The target is an SHSP domain-containing protein from Sulfobacillus.

Target sequence: MMFDELFRPLERVAYAPLTNIVKKEDQFEVVLAVPGYTEEQLSLAIENGVLEIKADAKEGQDTDMYLRREIRQLPFRYRVELPEGAQADQIAAELHNGLLTVTIPLQPKKVIPVKIQTVPITKSIEA

Starting binder sequence: SRRRRREVVRLLEEFLRRFRDEFSEDMREDLRNMIRLLREGDDEGDLAVVLVALQHLYVTSLYDVSEEARRFYRRIYAKLRQ

Predicted complex (target, then binder):
């Protein structure tokens, strides 16, 4: 089922924010440049192992005459399949200084020894 | 696993070597950093983050490369998803 997404035809994305992806010790961060977006425009959801970051269009009409316009609050939809080990229920997002920082904890690879415990013979036989 | 990590490194190096003239300098730098992360670390989380970074690269940077480069990308991505 997930393999269908690997072979989806390549389509040009209408708009994607500038993005940094940073590995930390037990987590990673996805940082989107979202200058001028409000918290009300932004939403995050996780469904079927896919993180979706969505921005709605800005409400209201912009009547300014722009001689050059490179900063826009265009709607967008950013989707990424979460990797194995991602702690989806602990994903956090913070909007600060026009940056949306999404922090995704990774379960550290940890070998916890499992001791084989014996049940006293008298208990096992009585069952 | 270490075997999968090594194979992904080999594929990323081949990807960069074969198709570098189709990539921006920023994309080449990002690929080198992915390779460095995987070569210098031994954290399973490194593969996870490379998977995320490659998804971003696909959406933002691989729409006008050759079909051969896109097919090679799909091989790398499939290996990471295993």
């Amino acid at each position: 089922m997930m393999f269908d997404e690997l072979f989806r035809p390549l389509e040009r994305v209408a708009y994607a924010p500038l993005t940094n992806i940073v590995k930390k010790e037990d987590q990673f961060e996805v940082v989107l440049a979202v200058p001028g977006y409000t918290e009300e425009q932004l939403s995050l959801a996780i469904e079927n192992g896919v993180l979706e970051i969505k921005a709605d269009a800005k409400e209201g009409q912009d009547t300014d005459m722009y001689l050059r316009r490179e900063i826009r609050q265009l709607p967008f939809r950013y989707r990424v399949e979460l990797p194995e080990g991602a702690q989806a229920d602990q994903i956090a997002a913070e909007l600060h200084n026009g940056l949306l920082t999404v922090t995704i904890p990774l379960q550290p690879k940890k070998v916890i020894p499992v001791k084989i415990q014996t049940v006293p013979i008298t208990k096992s036989i009585e069952a | 696993s270490r075997r999968r990590r090594r194979e992904v490194v080999r594929l990323l190096e081949e990807f960069l070597r074969r198709f570098r003239d189709e990539f921006s300098e920023d994309m080449r730098e990002d690929l080198r950093n992915m390779i460095r992360l995987l070569r210098e670390g031994d954290d399973e989380g490194d593969l996870a983050v490379v998977l995320v970074a490659l998804q971003h690269l696909y959406v933002t940077s691989l729409y006008d490369v050759s079909e051969e480069a896109r097919r090679f990308y799909r091989r790398i991505y499939a290996k990471l998803r295993q």

All structures and outcomes here are computed predictions, with no affinity measurements behind them.

What happens with glutamate in place of the binder's Tyr63? The tyrosine, on helix 3, rests against the target's Arg12. Predicted affinity is about the same, so the starting design remains the baseline, the best design so far and the one each trial builds on. Glu63 keeps the contact and adds a salt bridge to Arg12. Pairing charges costs some of their hydration, which may cancel the benefit.

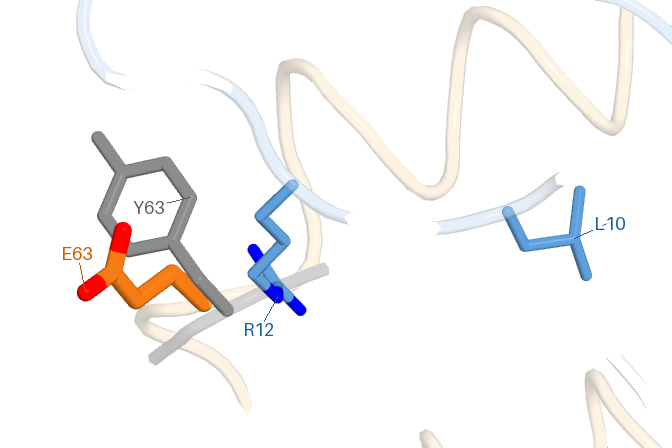
Glutamate in place of Tyr63 near target Leu10 and Arg12, with the old side chain gray, the new one orange and target residues blue. Dashes in these pictures mark polar contacts in a single prediction; only those that persist from model to model count as bonds in the text.

How does leucine in place of Ala48 fare? This small helix 3 residue sits against the target's Pro83. The mutation is computed to be unfavorable and is dropped. Leu48 still meets Pro83, but the binder's Leu51 no longer does, suggesting that the extra bulk displaces a neighbor.

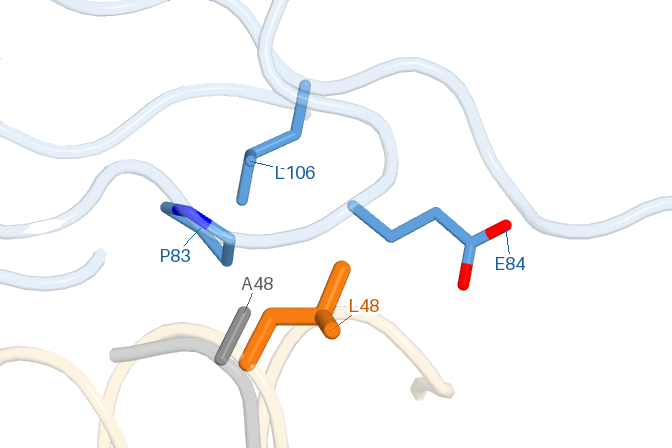
Leucine in place of Ala48, with target Pro83, Glu84 and Leu106.

What about aspartate in place of Gly45 and lysine in place of Gln55? On helix 3, Gly45 only grazes the target's Lys23 and Leu106, while Gln55 lies against target Val80 and Glu81 and hydrogen-bonds to the Glu81 backbone. Predicted affinity decreases sharply, and neither mutation is kept. Asp45 reaches Leu106 and Lys55 forms a salt bridge with Glu81, but the backbone bond is gone. The binder's Leu51 and Val52 also leave target Pro83, and its Tyr63 leaves Arg12. The new charge pair seems a poor exchange, though either mutation could be responsible.

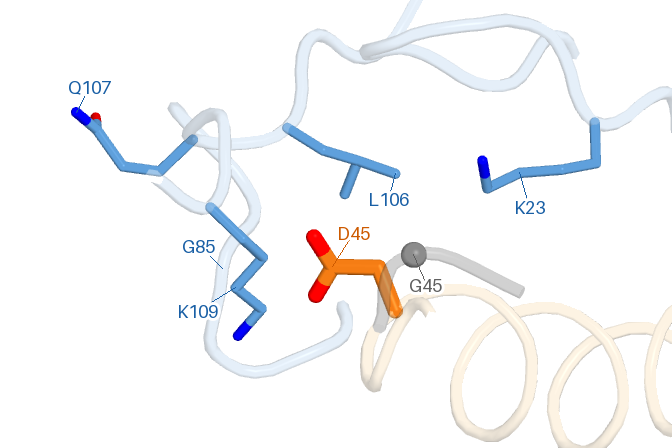
Aspartate in place of Gly45, with target Lys23, Leu106 and Lys109.

What follows from proline in place of Ala53 and lysine in place of Arg70? Ala53 brushes the target's Ile21, and Arg70, on helix 4, has no lasting target contact. The pair is far inferior by the score and is discarded. The binder cannot be placed reliably on the target. Proline is the likelier cause, since it lacks the backbone hydrogen that helix 3 would use for bonding, but it is not tested alone.

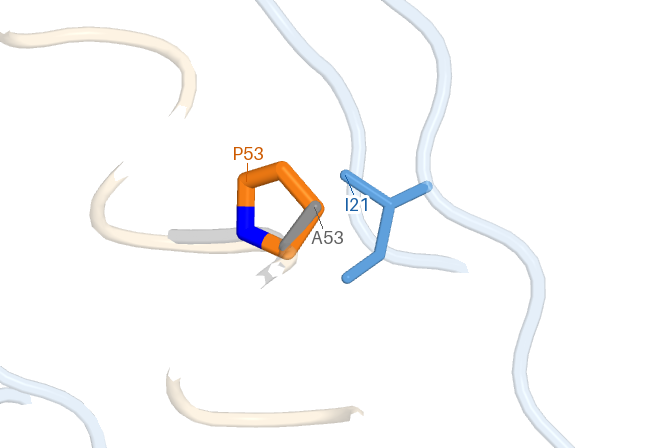
Proline in place of Ala53, beside target Ile21.

How do isoleucine in place of Val52 and arginine in place of Tyr58 compare with the baseline? Val52 nestles among the target's Ile21, Phe28, Val80 and Pro83, and Tyr58, farther along helix 3, leans on target Leu10. Predicted affinity decreases, so the baseline stands. Ile52 keeps the same partners and the binder's Ala48 gains target Leu106, but Arg58 finds no steady partner. Losing the aromatic contact or crowding position 52 could each explain this.

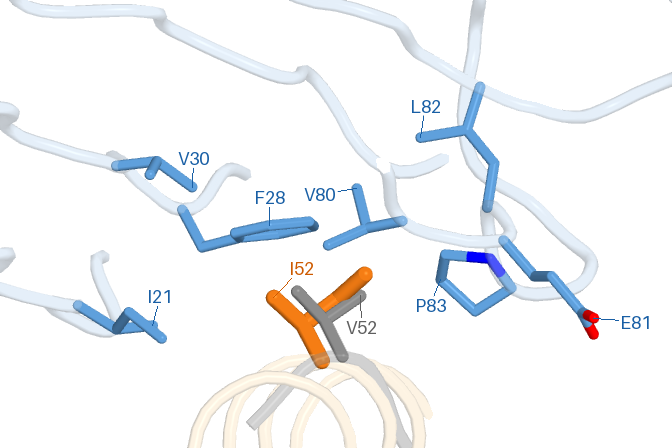
Isoleucine in place of Val52, among target Ile21, Phe28, Val80 and Pro83.

What is the effect of valine in place of Gln55 and isoleucine in place of Arg74? Gln55 touches target Val80 and bonds to the Glu81 backbone, whereas Arg74, on helix 4, has no regular partner. The combination is computed to be strongly unfavorable and is set aside. Ile74 meets the target's Phe3, but Val55 loses touch with the target. The binder's Leu51 also parts from Pro83, and its Val52 from Ile21 and Val80. Short, nonpolar valine cannot replace glutamine's hydrogen bond, which plausibly contributes.

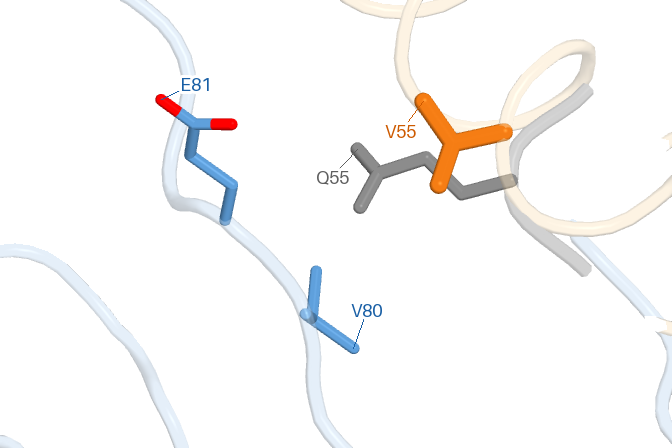
Valine in place of Gln55, with target Val80 and Glu81.

What comes of tryptophan in place of Val49 and methionine in place of Tyr58? Val49, on helix 3, fits against the target's Lys23 and Phe28, and Tyr58 against its Leu10. There is a large decrease in predicted affinity, and both mutations are dropped. No dependable bound arrangement emerges. Tryptophan may be too big for valine's space, although the loss of tyrosine could also matter.

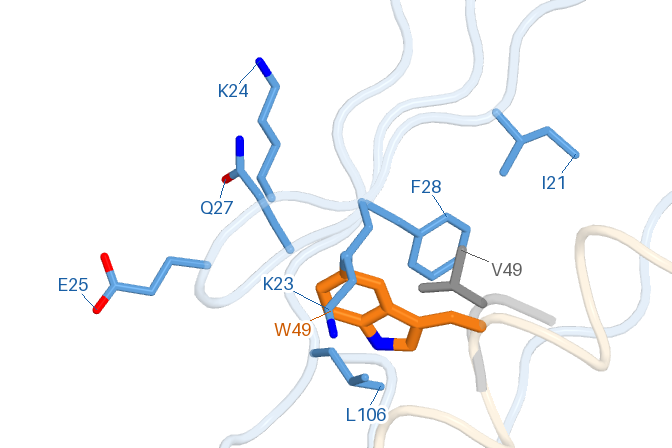
Tryptophan in place of Val49, with target Ile21, Lys23, Phe28 and Leu106.

How does the design respond to isoleucine in place of His56? This helix 3 histidine touches the target's Thr19, Ile21 and Tyr78, and hydrogen-bonds to that tyrosine. The variant is inferior by the score, so histidine stays. Ile56 keeps those neighbors and adds target Val80, but cannot make the bond. Elsewhere, binder Arg74 gains Phe3, while binder Val52 loses Ile21 and Tyr63 loses Arg12. The polar interaction appears to be worth more than added hydrophobic surface.

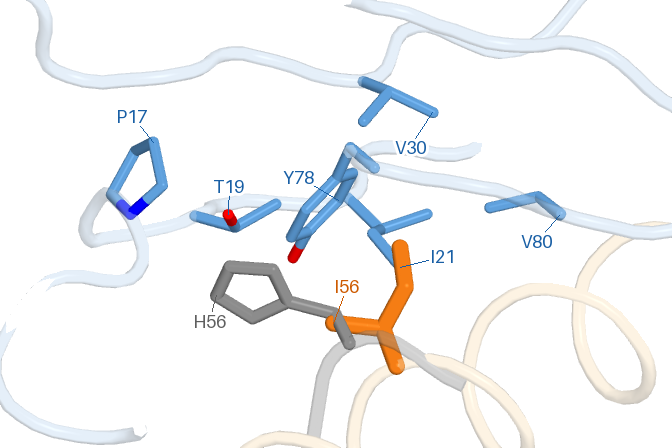
Isoleucine in place of His56, with target Thr19, Ile21, Tyr78 and Val80.

What does phenylalanine in place of Leu51 do? The leucine, on helix 3, rests on the target's Pro83. Predicted affinity increases, and this design becomes the baseline. Phe51 spans target Glu81 and Pro83, and the binder's Ala48 now reaches target Leu106. The broad ring probably covers this stretch more fully, and aromatic faces generally pair well with proline.

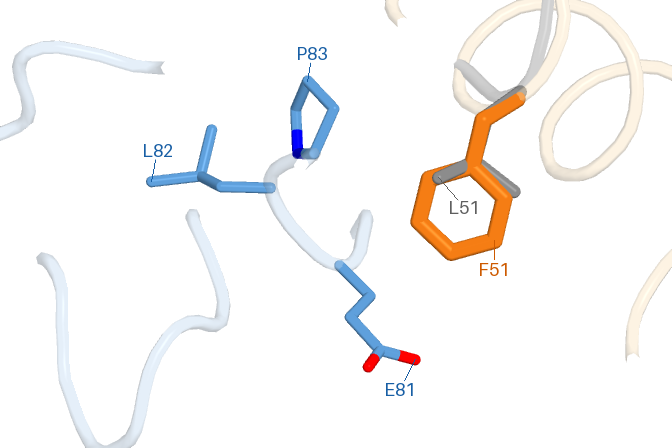
Phenylalanine in place of Leu51, with target Glu81, Leu82 and Pro83.

What about glutamate in place of Asp46 and leucine in place of Val49? Asp46, early in helix 3, forms a salt bridge with the target's Lys23, and Val49 touches both that lysine and target Phe28. By the score, the pair is far inferior, and it is not kept. The model gives no trustworthy placement to inspect. Each mutation adds just one carbon, which hints that geometry around Lys23 matters, without showing which one is at fault.

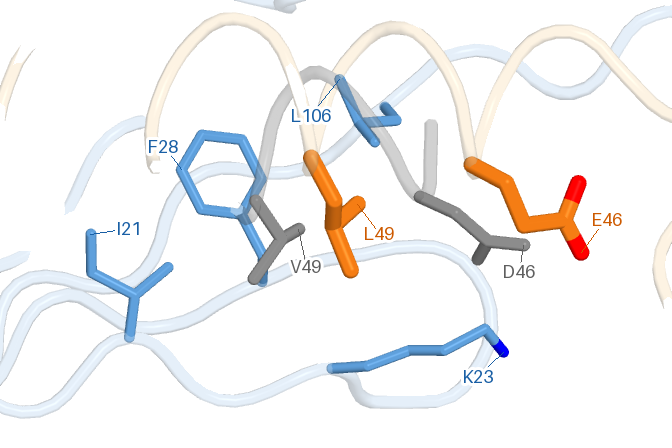
Leucine in place of Val49 and glutamate in place of Asp46, with target Lys23 and Phe28.

How does glutamate in place of His56 fare? Histidine again starts against the target's Thr19, Ile21 and Tyr78. The mutation is computed to be unfavorable, leaving the baseline as it is. Glu56 retains Thr19 and Tyr78 but loses Ile21 and the hydrogen bond, while the binder's Tyr63 and Tyr73 pick up target Leu10 and Phe7, respectively. Taken with the isoleucine trial, this suggests that the site prefers histidine's combination of ring shape and hydrogen bonding.

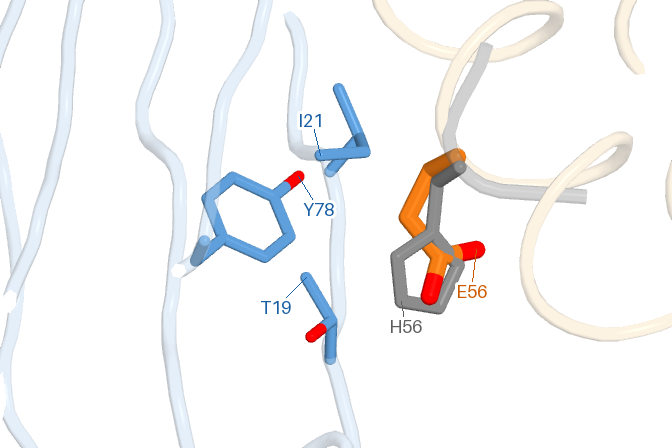
Glutamate in place of His56, with target Thr19, Ile21 and Tyr78.

What happens with methionine in place of Val49 and histidine in place of Tyr58? Val49 contacts the target's Lys23 and Phe28, and in this baseline Tyr58 only skims its Arg8. Predicted affinity decreases, and the pair is dropped. Met49 keeps valine's partners, His58 has no stable contact, and the binder's Leu37 gains Lys23. The contacts do not clearly explain the decrease, though flexible methionine may cost more to hold still.

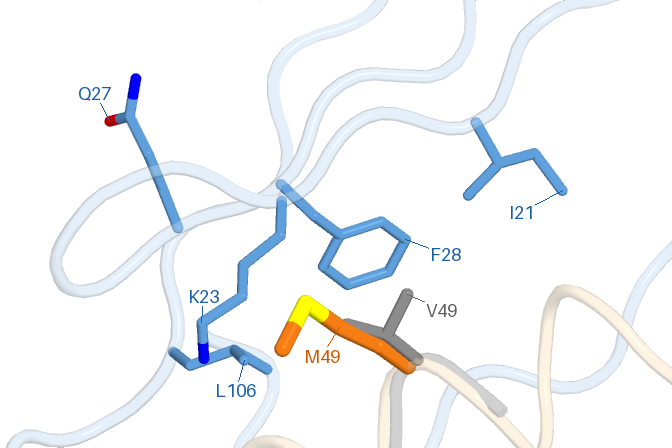
Methionine in place of Val49, with target Lys23, Phe28 and Leu106.

Where do asparagine in place of Asp42 and isoleucine in place of Val49 lead? Asp42 lies in a loop without a steady target partner, while Val49 sits on target Lys23 and Phe28. The result is level with the baseline, which is retained. Asn42 stays unengaged, and Ile49 adds target Leu106 to valine's contacts. Binder Phe51 also gains Leu82, and binder Tyr77 gains Phe7. Isoleucine branches near the backbone as valine does, which may be why it is tolerated.

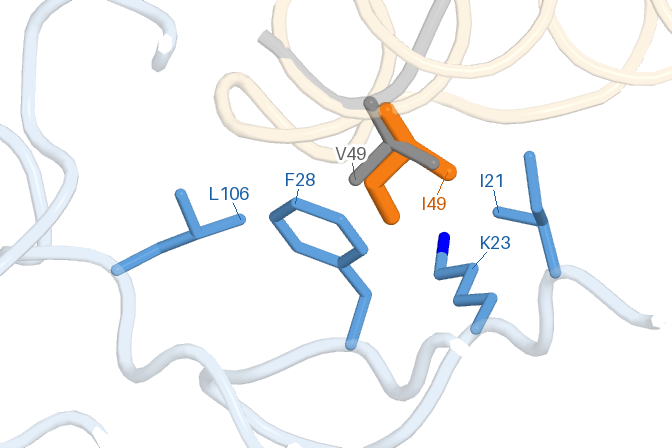
Isoleucine in place of Val49, with target Ile21, Lys23, Phe28 and Leu106.

And leucine in place of Asp42? The loop aspartate makes no persistent contact with the target. Predicted affinity is essentially unchanged, and the mutation is not adopted. Leucine finds no partner either, so this position probably contributes little to the interface.

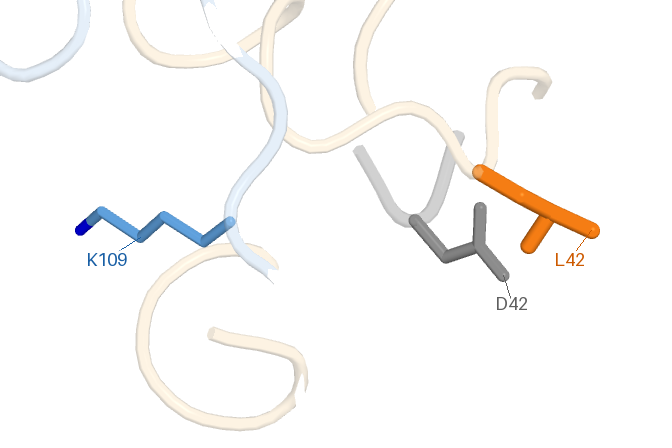
Leucine in place of Asp42, with target Lys109.

What is the effect of isoleucine in place of Val59 and glutamate in place of Tyr63? Late in helix 3, Val59 lightly touches the target's Val13, and Tyr63 lies against its Arg12. The pair is computed to be favorable, and both mutations enter the baseline. Ile59 just grazes target Arg79 and Val80, and Glu63 has no steady contact. Binder Phe51 gains Leu82 as binder Val52 loses Val80, so the helix may settle differently. Glu63 alone was neutral earlier, which points toward Ile59 or the combination without settling the matter.

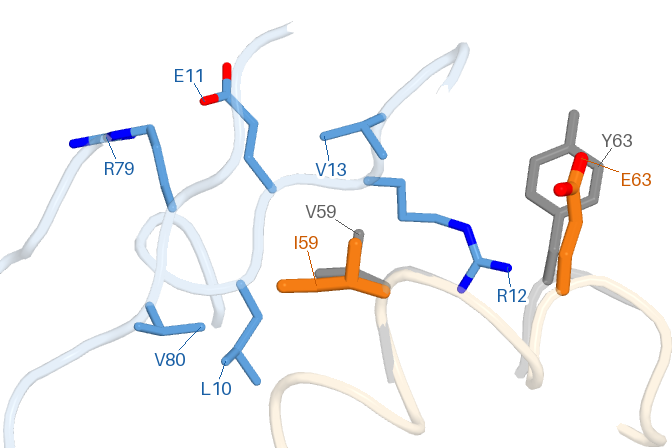
Isoleucine in place of Val59 and glutamate in place of Tyr63, with target Arg12, Val13, Arg79 and Val80.

How do leucine in place of Ala48 and lysine in place of Tyr58 perform? Ala48 now contacts the target's Pro83 and Leu106, and Tyr58 its Phe3. This design is inferior by the score and is set aside. Leu48 adds target Gly85, Lys58 disengages, and the binder's Glu63 forms a salt bridge with Arg12. Leucine at 48 was also unfavorable alone, so excess bulk is a reasonable suspect, perhaps alongside the lost ring.

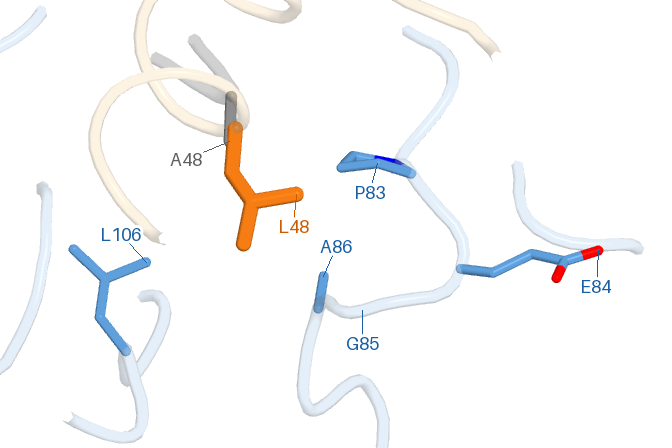
Leucine in place of Ala48, with target Pro83, Gly85 and Leu106.

What does glutamate in place of Arg74 do? The helix 4 arginine has no consistent target partner. Predicted affinity holds about steady, and arginine stays. Glu74 touches the target's Phe3 and Phe7, and binder Glu63 pairs with Arg12. A carboxylate is a poor match for hydrophobic rings, which may explain why the new contacts bring no clear gain.

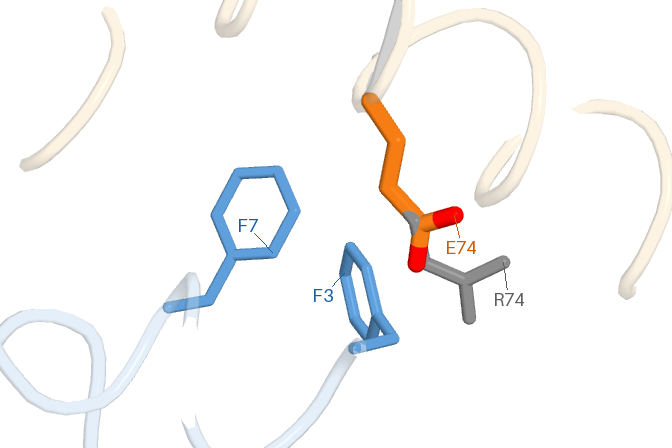
Glutamate in place of Arg74, with target Phe3 and Phe7.

What comes of arginine in place of Glu29 and isoleucine in place of Val65? Glu29 is on helix 2 and Val65 in a loop, and neither steadily touches the target. The pair is superior by the score and joins the baseline. The new residues do not engage the target either, so contacts offer no explanation. An effect on the binder's own fold or overall charge is possible, and neither mutation can be credited alone.

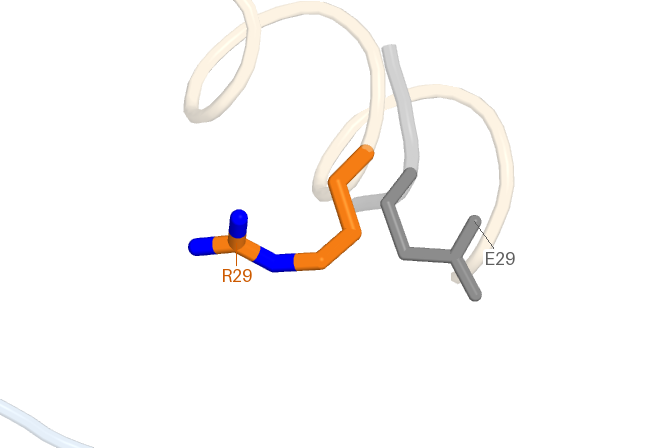
Arginine in place of Glu29, with no target residue near enough to draw.

How does glutamate in place of Ser61 fare? The serine, on helix 3, makes glancing contact with the target's Arg12. The two designs are comparable by the score, so serine remains. Glu61 forms no lasting contact, suggesting that a nearby opposite charge is not enough to produce a salt bridge.

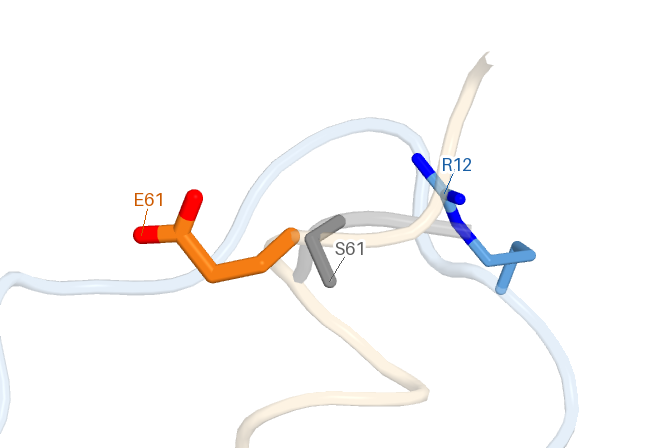
Glutamate in place of Ser61, with target Arg12.

The best design overall carries Arg29, Phe51, Ile59, Glu63 and Ile65. It is far superior to the starting design by the score, and its interface is predicted with confidence.

Final binder sequence: SRRRRREVVRLLEEFLRRFRDEFSEDMRRDLRNMIRLLREGDDEGDLAVVFVALQHLYITSLEDISEEARRFYRRIYAKLRQ

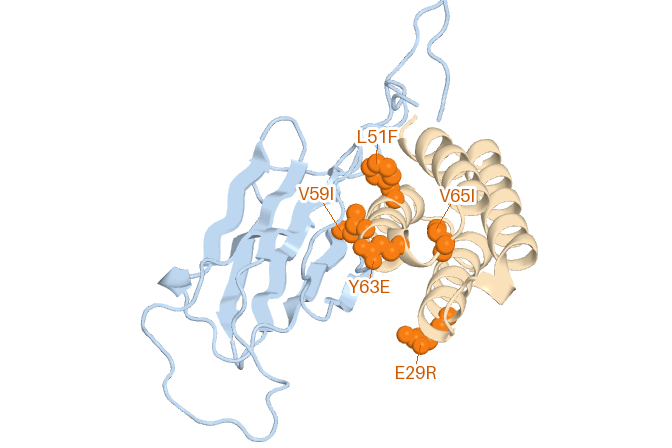
The final complex, with the target pale blue, the binder pale orange and side chains that differ from the start as orange spheres.

The predictions favor a binder that lays helix 3 across the target's strands and neighboring loops, with closely fitted hydrophobic side chains. That means a small Ala48 against target Pro83 and Leu106, a compact Val49 (or isoleucine) against Lys23 and Phe28, and Val52 against Phe28 and Pro83. Position 51 is where extra size clearly helps predicted affinity, with an aromatic ring covering target Glu81 through Pro83.

They also favor keeping the polar contacts around that patch. The binder's Gln55 hydrogen-bonds to the backbone of target Glu81, its His56 bonds to Tyr78, and its Thr60 makes a backbone hydrogen bond with Arg12. Binder Asp43 and Asp46 pair with target Lys23, while Tyr77 and Arg81 on helix 4 engage target Glu81.

The predictions argue against leucine at binder position 48 and against trading His56 for a purely hydrophobic or an acidic side chain. With less certainty, because these mutations come in pairs, they also disfavor proline within helix 3, replacing Gln55 or Tyr58, lengthening Asp46, and putting leucine, methionine or tryptophan at 49. An added contact or salt bridge does not by itself ensure higher predicted affinity.